Side-chain edits in a minibinder against an Fe-S-cluster-containing hydrogenase component

The site on Fe-S-cluster-containing hydrogenase component 2, from an unclassified Halanaerobium, posed a problem of mixed chemistry. Hydrophobic side chains lay beside acidic groups and exposed backbone, and a binder had to accommodate all of them on one face. Edits to a 65-residue helical minibinder were each compared with the best design so far, called the current lead. All structures and outcomes described here were computed, not measured.

Target sequence: MKKIVIEPEKCTGCRDCELVCSMTKEGEFNPMRALIKAVYFPEEMVTVPLTCLQCEDPLCMDVCPASAIGRNEAGAVVINEDRCIGCHMCVSVCPVGAIKDVPGRGVVTKCDLCKGEPACVDICSAGALSYEETDEFDTARSRSAAEEIRKVLKGGQL

Starting binder sequence: SQHMRHIRVLVRMVERSMRTGRRELRRMAERYGMEHMVRRIDNMSKRELKELARRLYMEAVRQHQ

Predicted starting complex, target first:
Amino acid sequence: MKKIVIEPEKCTGCRDCELVCSMTKEGEFNPMRALIKAVYFPEEMVTVPLTCLQCEDPLCMDVCPASAIGRNEAGAVVINEDRCIGCHMCVSVCPVGAIKDVPGRGVVTKCDLCKGEPACVDICSAGALSYEETDEFDTARSRSAAEEIRKVLKGGQL
Amino acid sequence: SQHMRHIRVLVRMVERSMRTGRRELRRMAERYGMEHMVRRIDNMSKRELKELARRLYMEAVRQHQ
Repeated sequence: MKKIVIEPEKCTGCRDCELVCSMTKEGEFNPMRALIKAVYFPEEMVTVPLTCLQCEDPLCMDVCPASAIGRNEAGAVVINEDRCIGCHMCVSVCPVGAIKDVPGRGVVTKCDLCKGEPACVDICSAGALSYEETDEFDTARSRSAAEEIRKVLKGGQL
Repeated sequence: SQHMRHIRVLVRMVERSMRTGRRELRRMAERYGMEHMVRRIDNMSKRELKELARRLYMEAVRQHQ
């Protein structure tokens, strides 16, 4: 299946991916509601756009007690908000912190690849985000970058 | 300005996918009570959709004040 591939060295830090994600998911420009986050590293002077990596072995799906997290027909790991009970087990186990609360609804949400048309990839003029059939090396590189950033943030969410 | 940046993003959403652009502009029109501006949206060219994006955004800004 196609996945979002992150090449941090190409990112310019424009943050347009956050704007388009929130517009697509929530209908408004609000980076706080975006499921992708451009994280700035001041010592390295780089920005890294991080979102759900669509893990091959998704811990979030494994731990869901309500069976709210599954794969759609395209193979993307998605959350059924109608089944979600808001327990946050998936939030705790996500290695990149990509799962967020839905304000006022008692459920969580995550990236679903915009149902096969990821807006964050489309807006990224620098090419730091791409949507590709990926090999194990490219998936591991994206995951390693995301995990390093989360360590610097001391386990904080995106 | 922040408004110019938001317009640029909307225009680029239309440029990269007319289907996505129509969907998002319709949602914006519904959110701000401007459905009259999108009645012919399915018949608009790419150029017309980009102009609609600018006009819808600016009208939404005027209503927000």

The first mutant was Arg12Tyr/Arg19Asn. Binder Arg12, in helix 1, had rested on target Ile123 and hydrogen-bonded to its backbone, while Arg19, in helix 2, had formed a salt bridge with target Glu117. The pair was predicted to bind less well than the current lead. No reliable pose emerged. Removing two positive charges beside an acidic surface was a plausible cause, although neither edit was isolated.

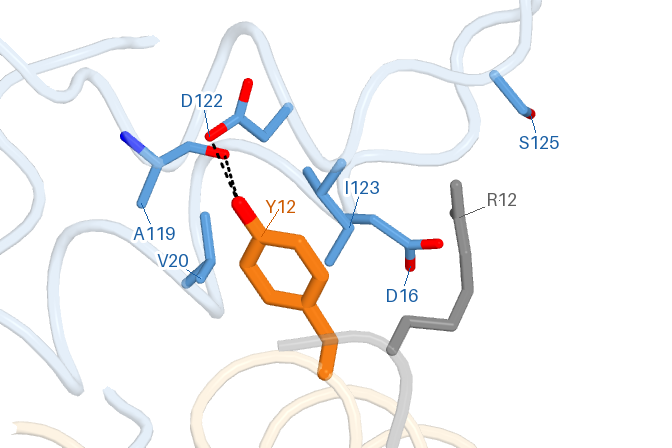
Arg12Tyr near target Asp16, Asp122 and Ile123, with the old side chain in gray, the new one in orange and target residues in blue. In every panel, a dashed line is a polar contact in that particular model; only those that persist from model to model count as bonds in the text.

Arg27Ala/Arg31Tyr altered helix 2, where Arg27 had hydrogen-bonded to the backbone of target Thr24 and Arg31 had paired with target Glu28. Predicted affinity turned out lower, and the placement of the binder became uncertain. Neither replacement could form a salt bridge, but their separate effects were unknown.

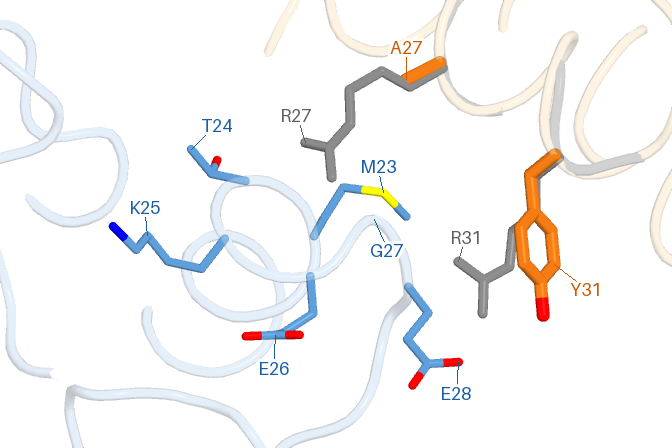
Arg27Ala/Arg31Tyr, laid onto the earlier pose, near target Thr24 and Glu28.

Arg27Gly removed only the side chain that reached the target Thr24 backbone. Introduced into the current lead, it produced essentially no change in modelled binding and was not kept. Glycine made no lasting contact, but binder Glu24 gained a hydrogen bond to target Thr24, perhaps compensating. Arg27 thus appeared dispensable, casting suspicion on Arg31Tyr in the preceding mutant.

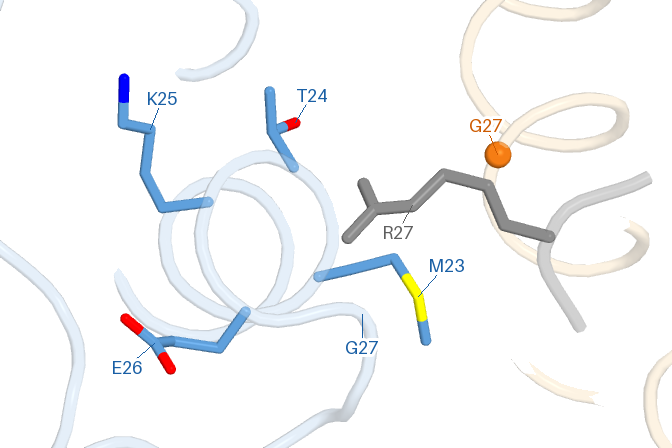
Arg27Gly near target Met23, Thr24 and Gly27.

Arg12Tyr/Arg19His again replaced the binder arginines that met target Ile123 and Glu117. The prediction was reduced binding, with no well-defined pose. Histidine, mostly uncharged at neutral pH, would be a poor substitute in a salt bridge, though the tyrosine shared with the first mutant could equally have explained both losses.

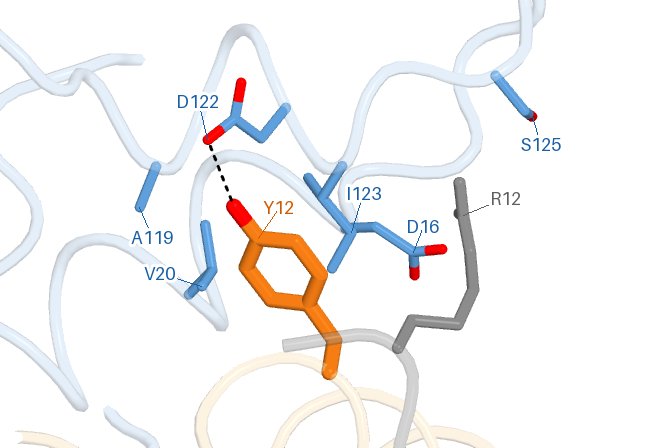
Arg12Tyr beside target Asp16, Ile123 and Ser125.

Leu10Phe/Arg27Gln changed a helix 1 leucine that lay against target Phe29, along with the arginine bonded to target Thr24. The edits pushed computed binding downward, and the complex could not be modelled with confidence. Since position 27 had tolerated glycine, crowding by the larger ring at position 10 was the likelier explanation, though an untested one.

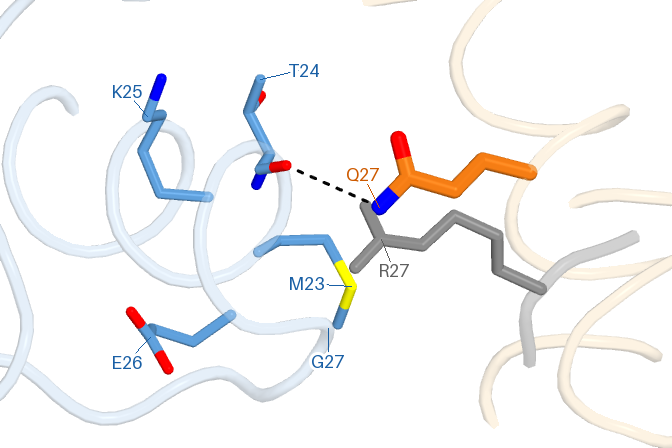
Arg27Gln near target Thr24, Glu26 and Gly27.

Met13Gln fell in helix 1, where methionine had nestled against target Val20 and Met23. It presumably made the binder inferior to the current lead, and the model gave no dependable pose. Glutamine has a similar length, but its amide would be costly to bury against nonpolar side chains.

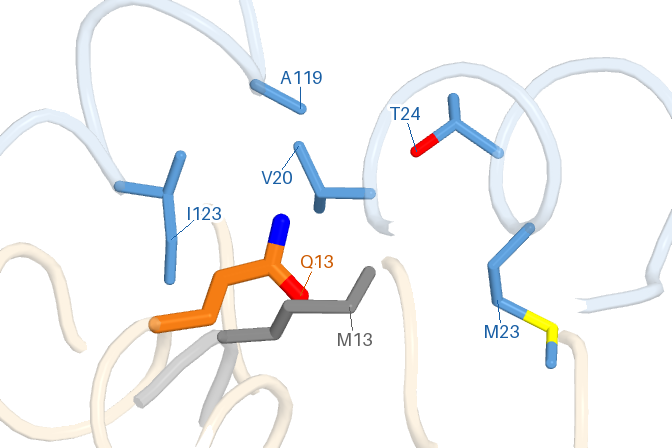
Met13Gln near target Val20, Met23 and Ile123.

Tyr57Arg replaced a helix 4 ring that had leaned on target Phe29. Predicted affinity came out far lower, without a credible binding arrangement. The edit probably cost an aromatic contact and put charge into a hydrophobic cluster, and it may also have disturbed the packing of the binder's own helices.

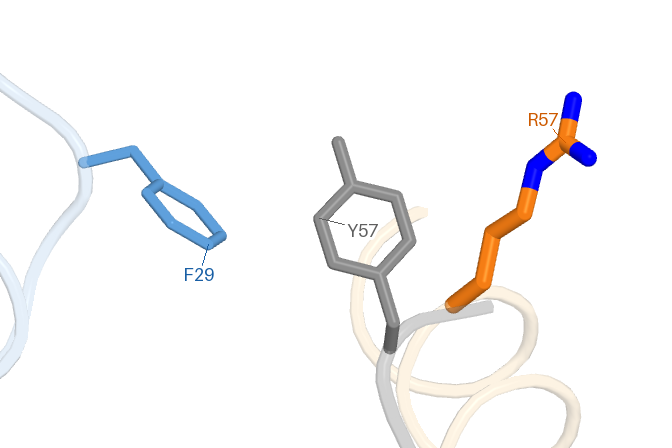
Tyr57Arg, laid onto the earlier pose, beside target Phe29.

Leu10Val shortened another binder side chain in contact with target Phe29. It produced a loss in modelled binding and left the pose unresolved. Valine may have fallen short of the ring, and its branching suits a helix less well. With the earlier phenylalanine mutant, this suggested that leucine's size and shape mattered beyond simple hydrophobicity.

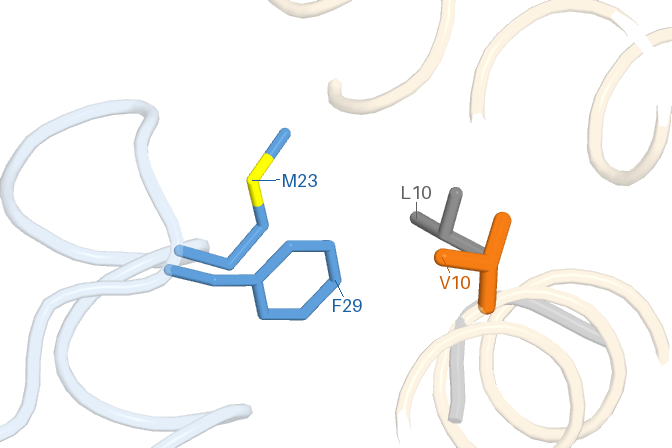
Leu10Val near target Met23 and Phe29.

Arg23Tyr changed a helix 2 residue that had only grazed target Thr24. The computation called for reduced binding and yielded no firm placement. So faint a contact did not explain the loss, although the arginine's charge may have helped attract the acidic surface.

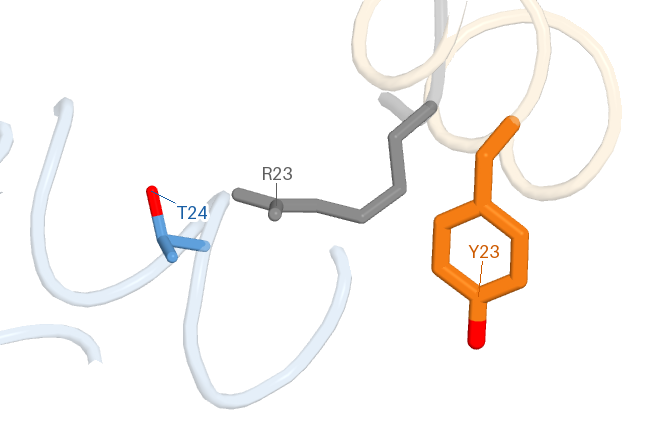
Arg23Tyr beside target Thr24.

Arg16Tyr replaced a helix 1 arginine that had lain along target Asp122 and hydrogen-bonded to its backbone. Predicted binding moved downward, and no convincing pose was found. A rigid, neutral ring was presumably less able to reach a backbone carbonyl next to an acidic side chain.

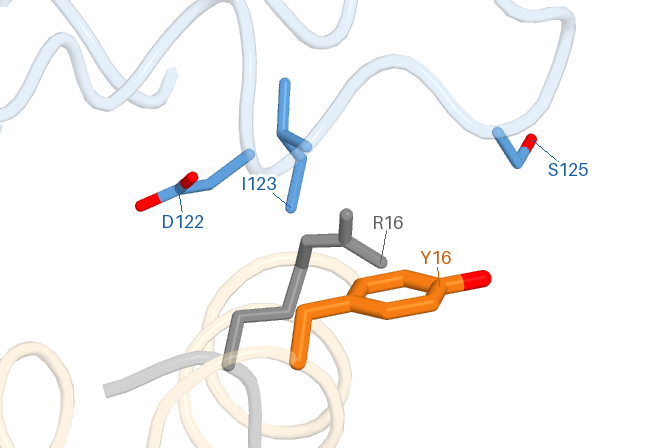
Arg16Tyr near target Asp122, Ile123 and Ser125.

His6Asn/Arg23Tyr combined an edit in helix 1, where histidine had contacted target Leu19 and Phe29, with the replacement of the arginine that brushed target Thr24. The mutant was predicted to be far inferior to the current lead and had no reliable pose. The loss exceeded that from Arg23Tyr alone, suggesting that the smaller asparagine covered the hydrophobic pair less well than the histidine ring.

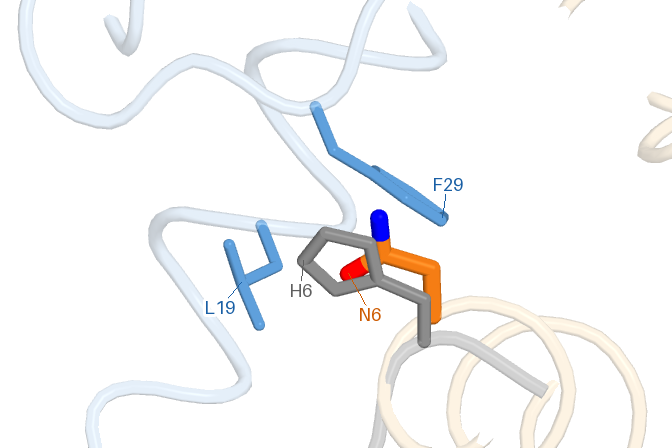
His6Asn near target Leu19 and Phe29.

Val9Ala/Arg27Gln trimmed a helix 1 valine seated among target Asp16, Leu19 and Phe29, and exchanged the arginine bonded to target Thr24. Computed affinity turned out much lower, with the binder's position undetermined. A cavity left by alanine was a reasonable inference, but Arg27Gln was never examined alone and could have contributed.

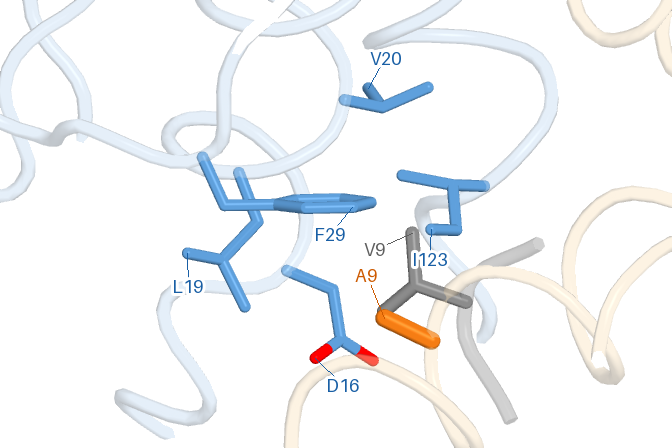
Val9Ala near target Asp16, Leu19 and Phe29.

Arg16Lys/Arg31Tyr altered the binder arginines that engaged the target Asp122 backbone and the Glu28 side chain. Together they produced a loss in predicted binding, again with no trustworthy pose. Lysine kept the charge but lacked arginine's broad array of hydrogen-bond donors, while tyrosine gave up the salt bridge. Either could have been responsible.

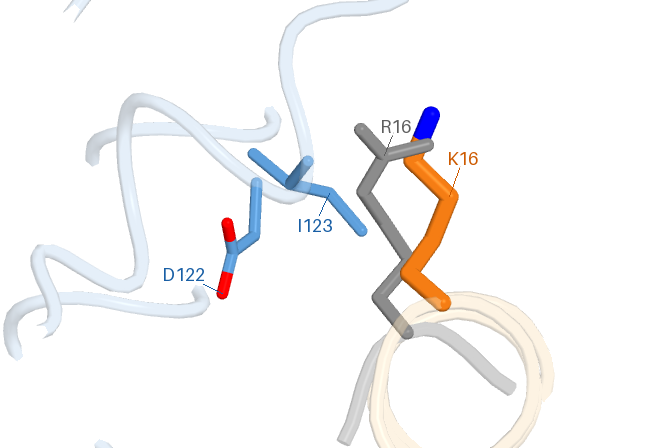
Arg16Lys near target Asp122 and Ile123.

Arg12Lys changed only the helix 1 residue that rested on target Ile123 and bonded to its backbone. The prediction was greatly enhanced binding, and this mutant became the current lead. Lysine kept both interactions and added a salt bridge to target Asp16 and a hydrogen bond to target Ser125, although binder Arg16 no longer lay against target Asp122. The compact ammonium group apparently fitted among these acceptors better than a wide guanidinium or a tyrosine ring.

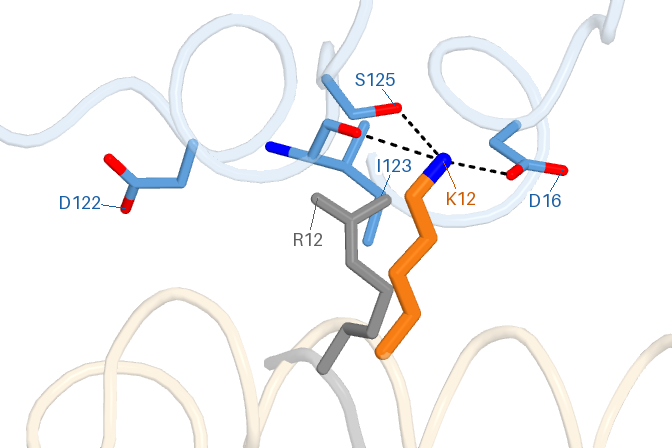
Arg12Lys among target Asp16, Ile123 and Ser125.

Val9Leu/Arg31Trp was made in this Lys12 design, where Val9 touched target Asp16, Leu19 and Phe29, and Arg31 hydrogen-bonded to the backbone of target Glu26 and Gly27. The edits drove modelled binding sharply downward. Leucine kept valine's partners and reached target Ile123, while tryptophan lay against Glu26 and Gly27 without the hydrogen bonds. Binder Arg23 gained a bond to the target Glu117 backbone, but binder His6 lost contact with target Leu19. Crowding at position 9 or lost polar bonding at position 31 could have outweighed the added contacts.

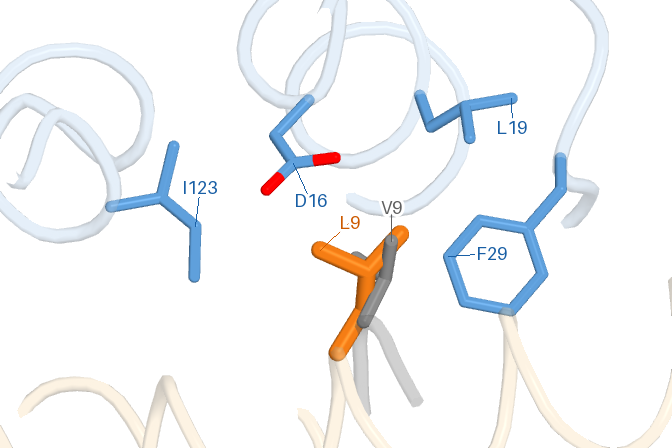
Val9Leu near target Asp16, Leu19, Phe29 and Ile123.

Tyr32Arg replaced a helix 2 residue with no persistent target contact. It presumably left the binder on par with the current lead, and was not adopted. The arginine also failed to engage the target. Binder Arg16 and Ser17 settled against target Asp122, while binder Arg31 lost its bond to the target Glu26 backbone. Extra positive charge without a partner seemed to offer little.

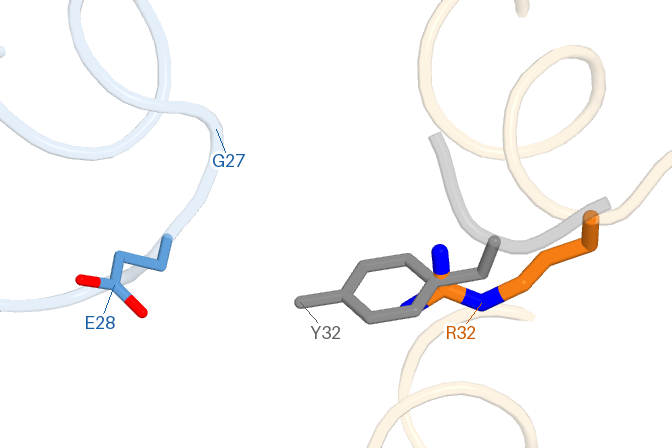
Tyr32Arg near target Gly27 and Glu28.

Glu24Leu/Arg27Lys changed two helix 2 residues. Binder Glu24 had only skimmed target Met23 and Thr24, and Arg27 had bonded to the Thr24 backbone. Predicted affinity turned out far higher, and the mutant became the current lead. Leucine fitted against target Val20, Met23 and Thr24, and lysine rested on target Gly27. Binder Met13 gained contacts with target Ala119 and Asp122, and binder Ser17 with Asp122. Exchanging a carboxylate for a hydrophobic group beside a nonpolar patch plausibly tightened the interface, although the two edits were not separated.

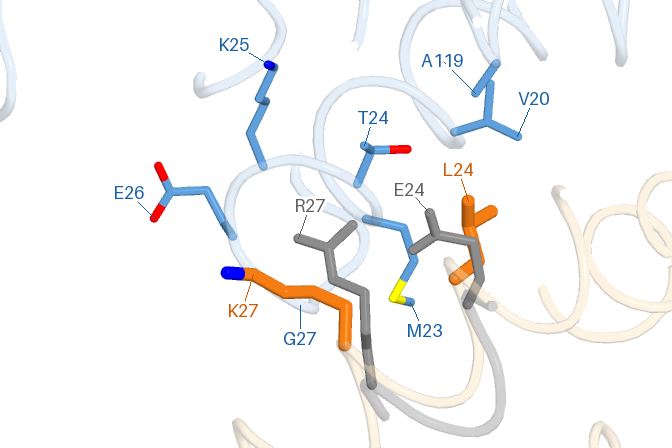
Glu24Leu/Arg27Lys near target Val20, Met23, Thr24 and Gly27.

Lys27Thr shortened the new binder lysine that lay on target Gly27. It produced no appreciable change in computed binding, so lysine was retained. Threonine made only glancing contact with target Met23, Thr24 and Gly27, and binder Tyr32 lost a hydrogen bond to target Glu28. This tolerance suggested that Leu24 accounted for most of the preceding gain.

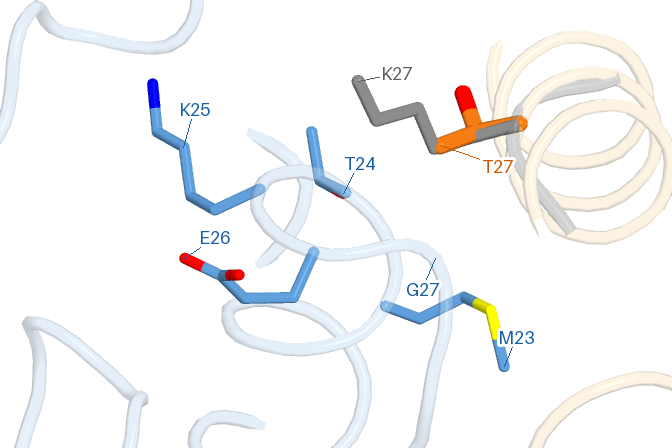
Lys27Thr near target Met23, Thr24 and Gly27.

The best design overall carried Arg12Lys/Glu24Leu/Arg27Lys. It had a confidently modelled interface and was predicted to bind far better than the starting design.

Final binder sequence: SQHMRHIRVLVKMVERSMRTGRRLLRKMAERYGMEHMVRRIDNMSKRELKELARRLYMEAVRQHQ

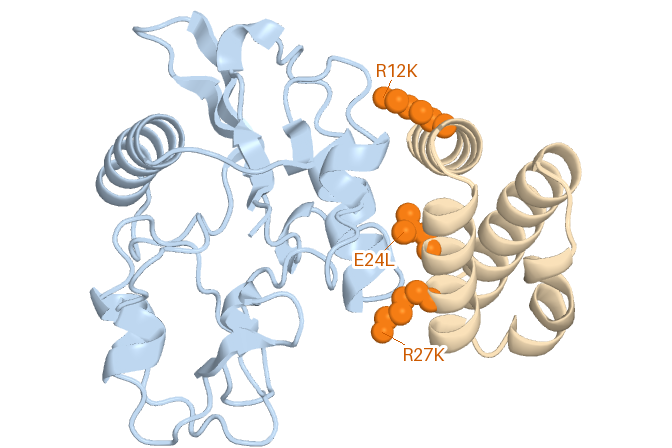
The final complex, with the target in pale blue, the binder in pale orange and the Arg12Lys/Glu24Leu/Arg27Lys side chains as orange spheres.

The predictions favored a closely fitted hydrophobic center. Binder His6, Val9, Leu10 and Tyr57 surrounded target Phe29, with His6 and Val9 also covering target Leu19. Binder Met13, Leu24 and Met28 occupied the adjoining target surface around Val20 and Met23. Medium-sized nonpolar side chains suited positions 9, 10, 13 and 24, and rings suited positions 6 and 57.

Around this center, the models favored positively charged hydrogen-bond donors with specific partners. Lysine was preferred at binder position 12, where it joined target Asp16, Ile123 and Ser125. In the final model, binder Arg5 paired with target Asp16, Arg16 bonded to the backbone of target Asp122 and Cys124, Arg19 and Arg23 paired with target Glu117, and Arg31 with target Glu28. Positions 27 and 32 appeared more permissive.

The predictions argued against polar or charged replacements in the hydrophobic center, resizing Val9 or Leu10, and aromatic replacements for the arginines at positions 12, 16, 19, 23 and 31, although several of these edits were seen only in pairs.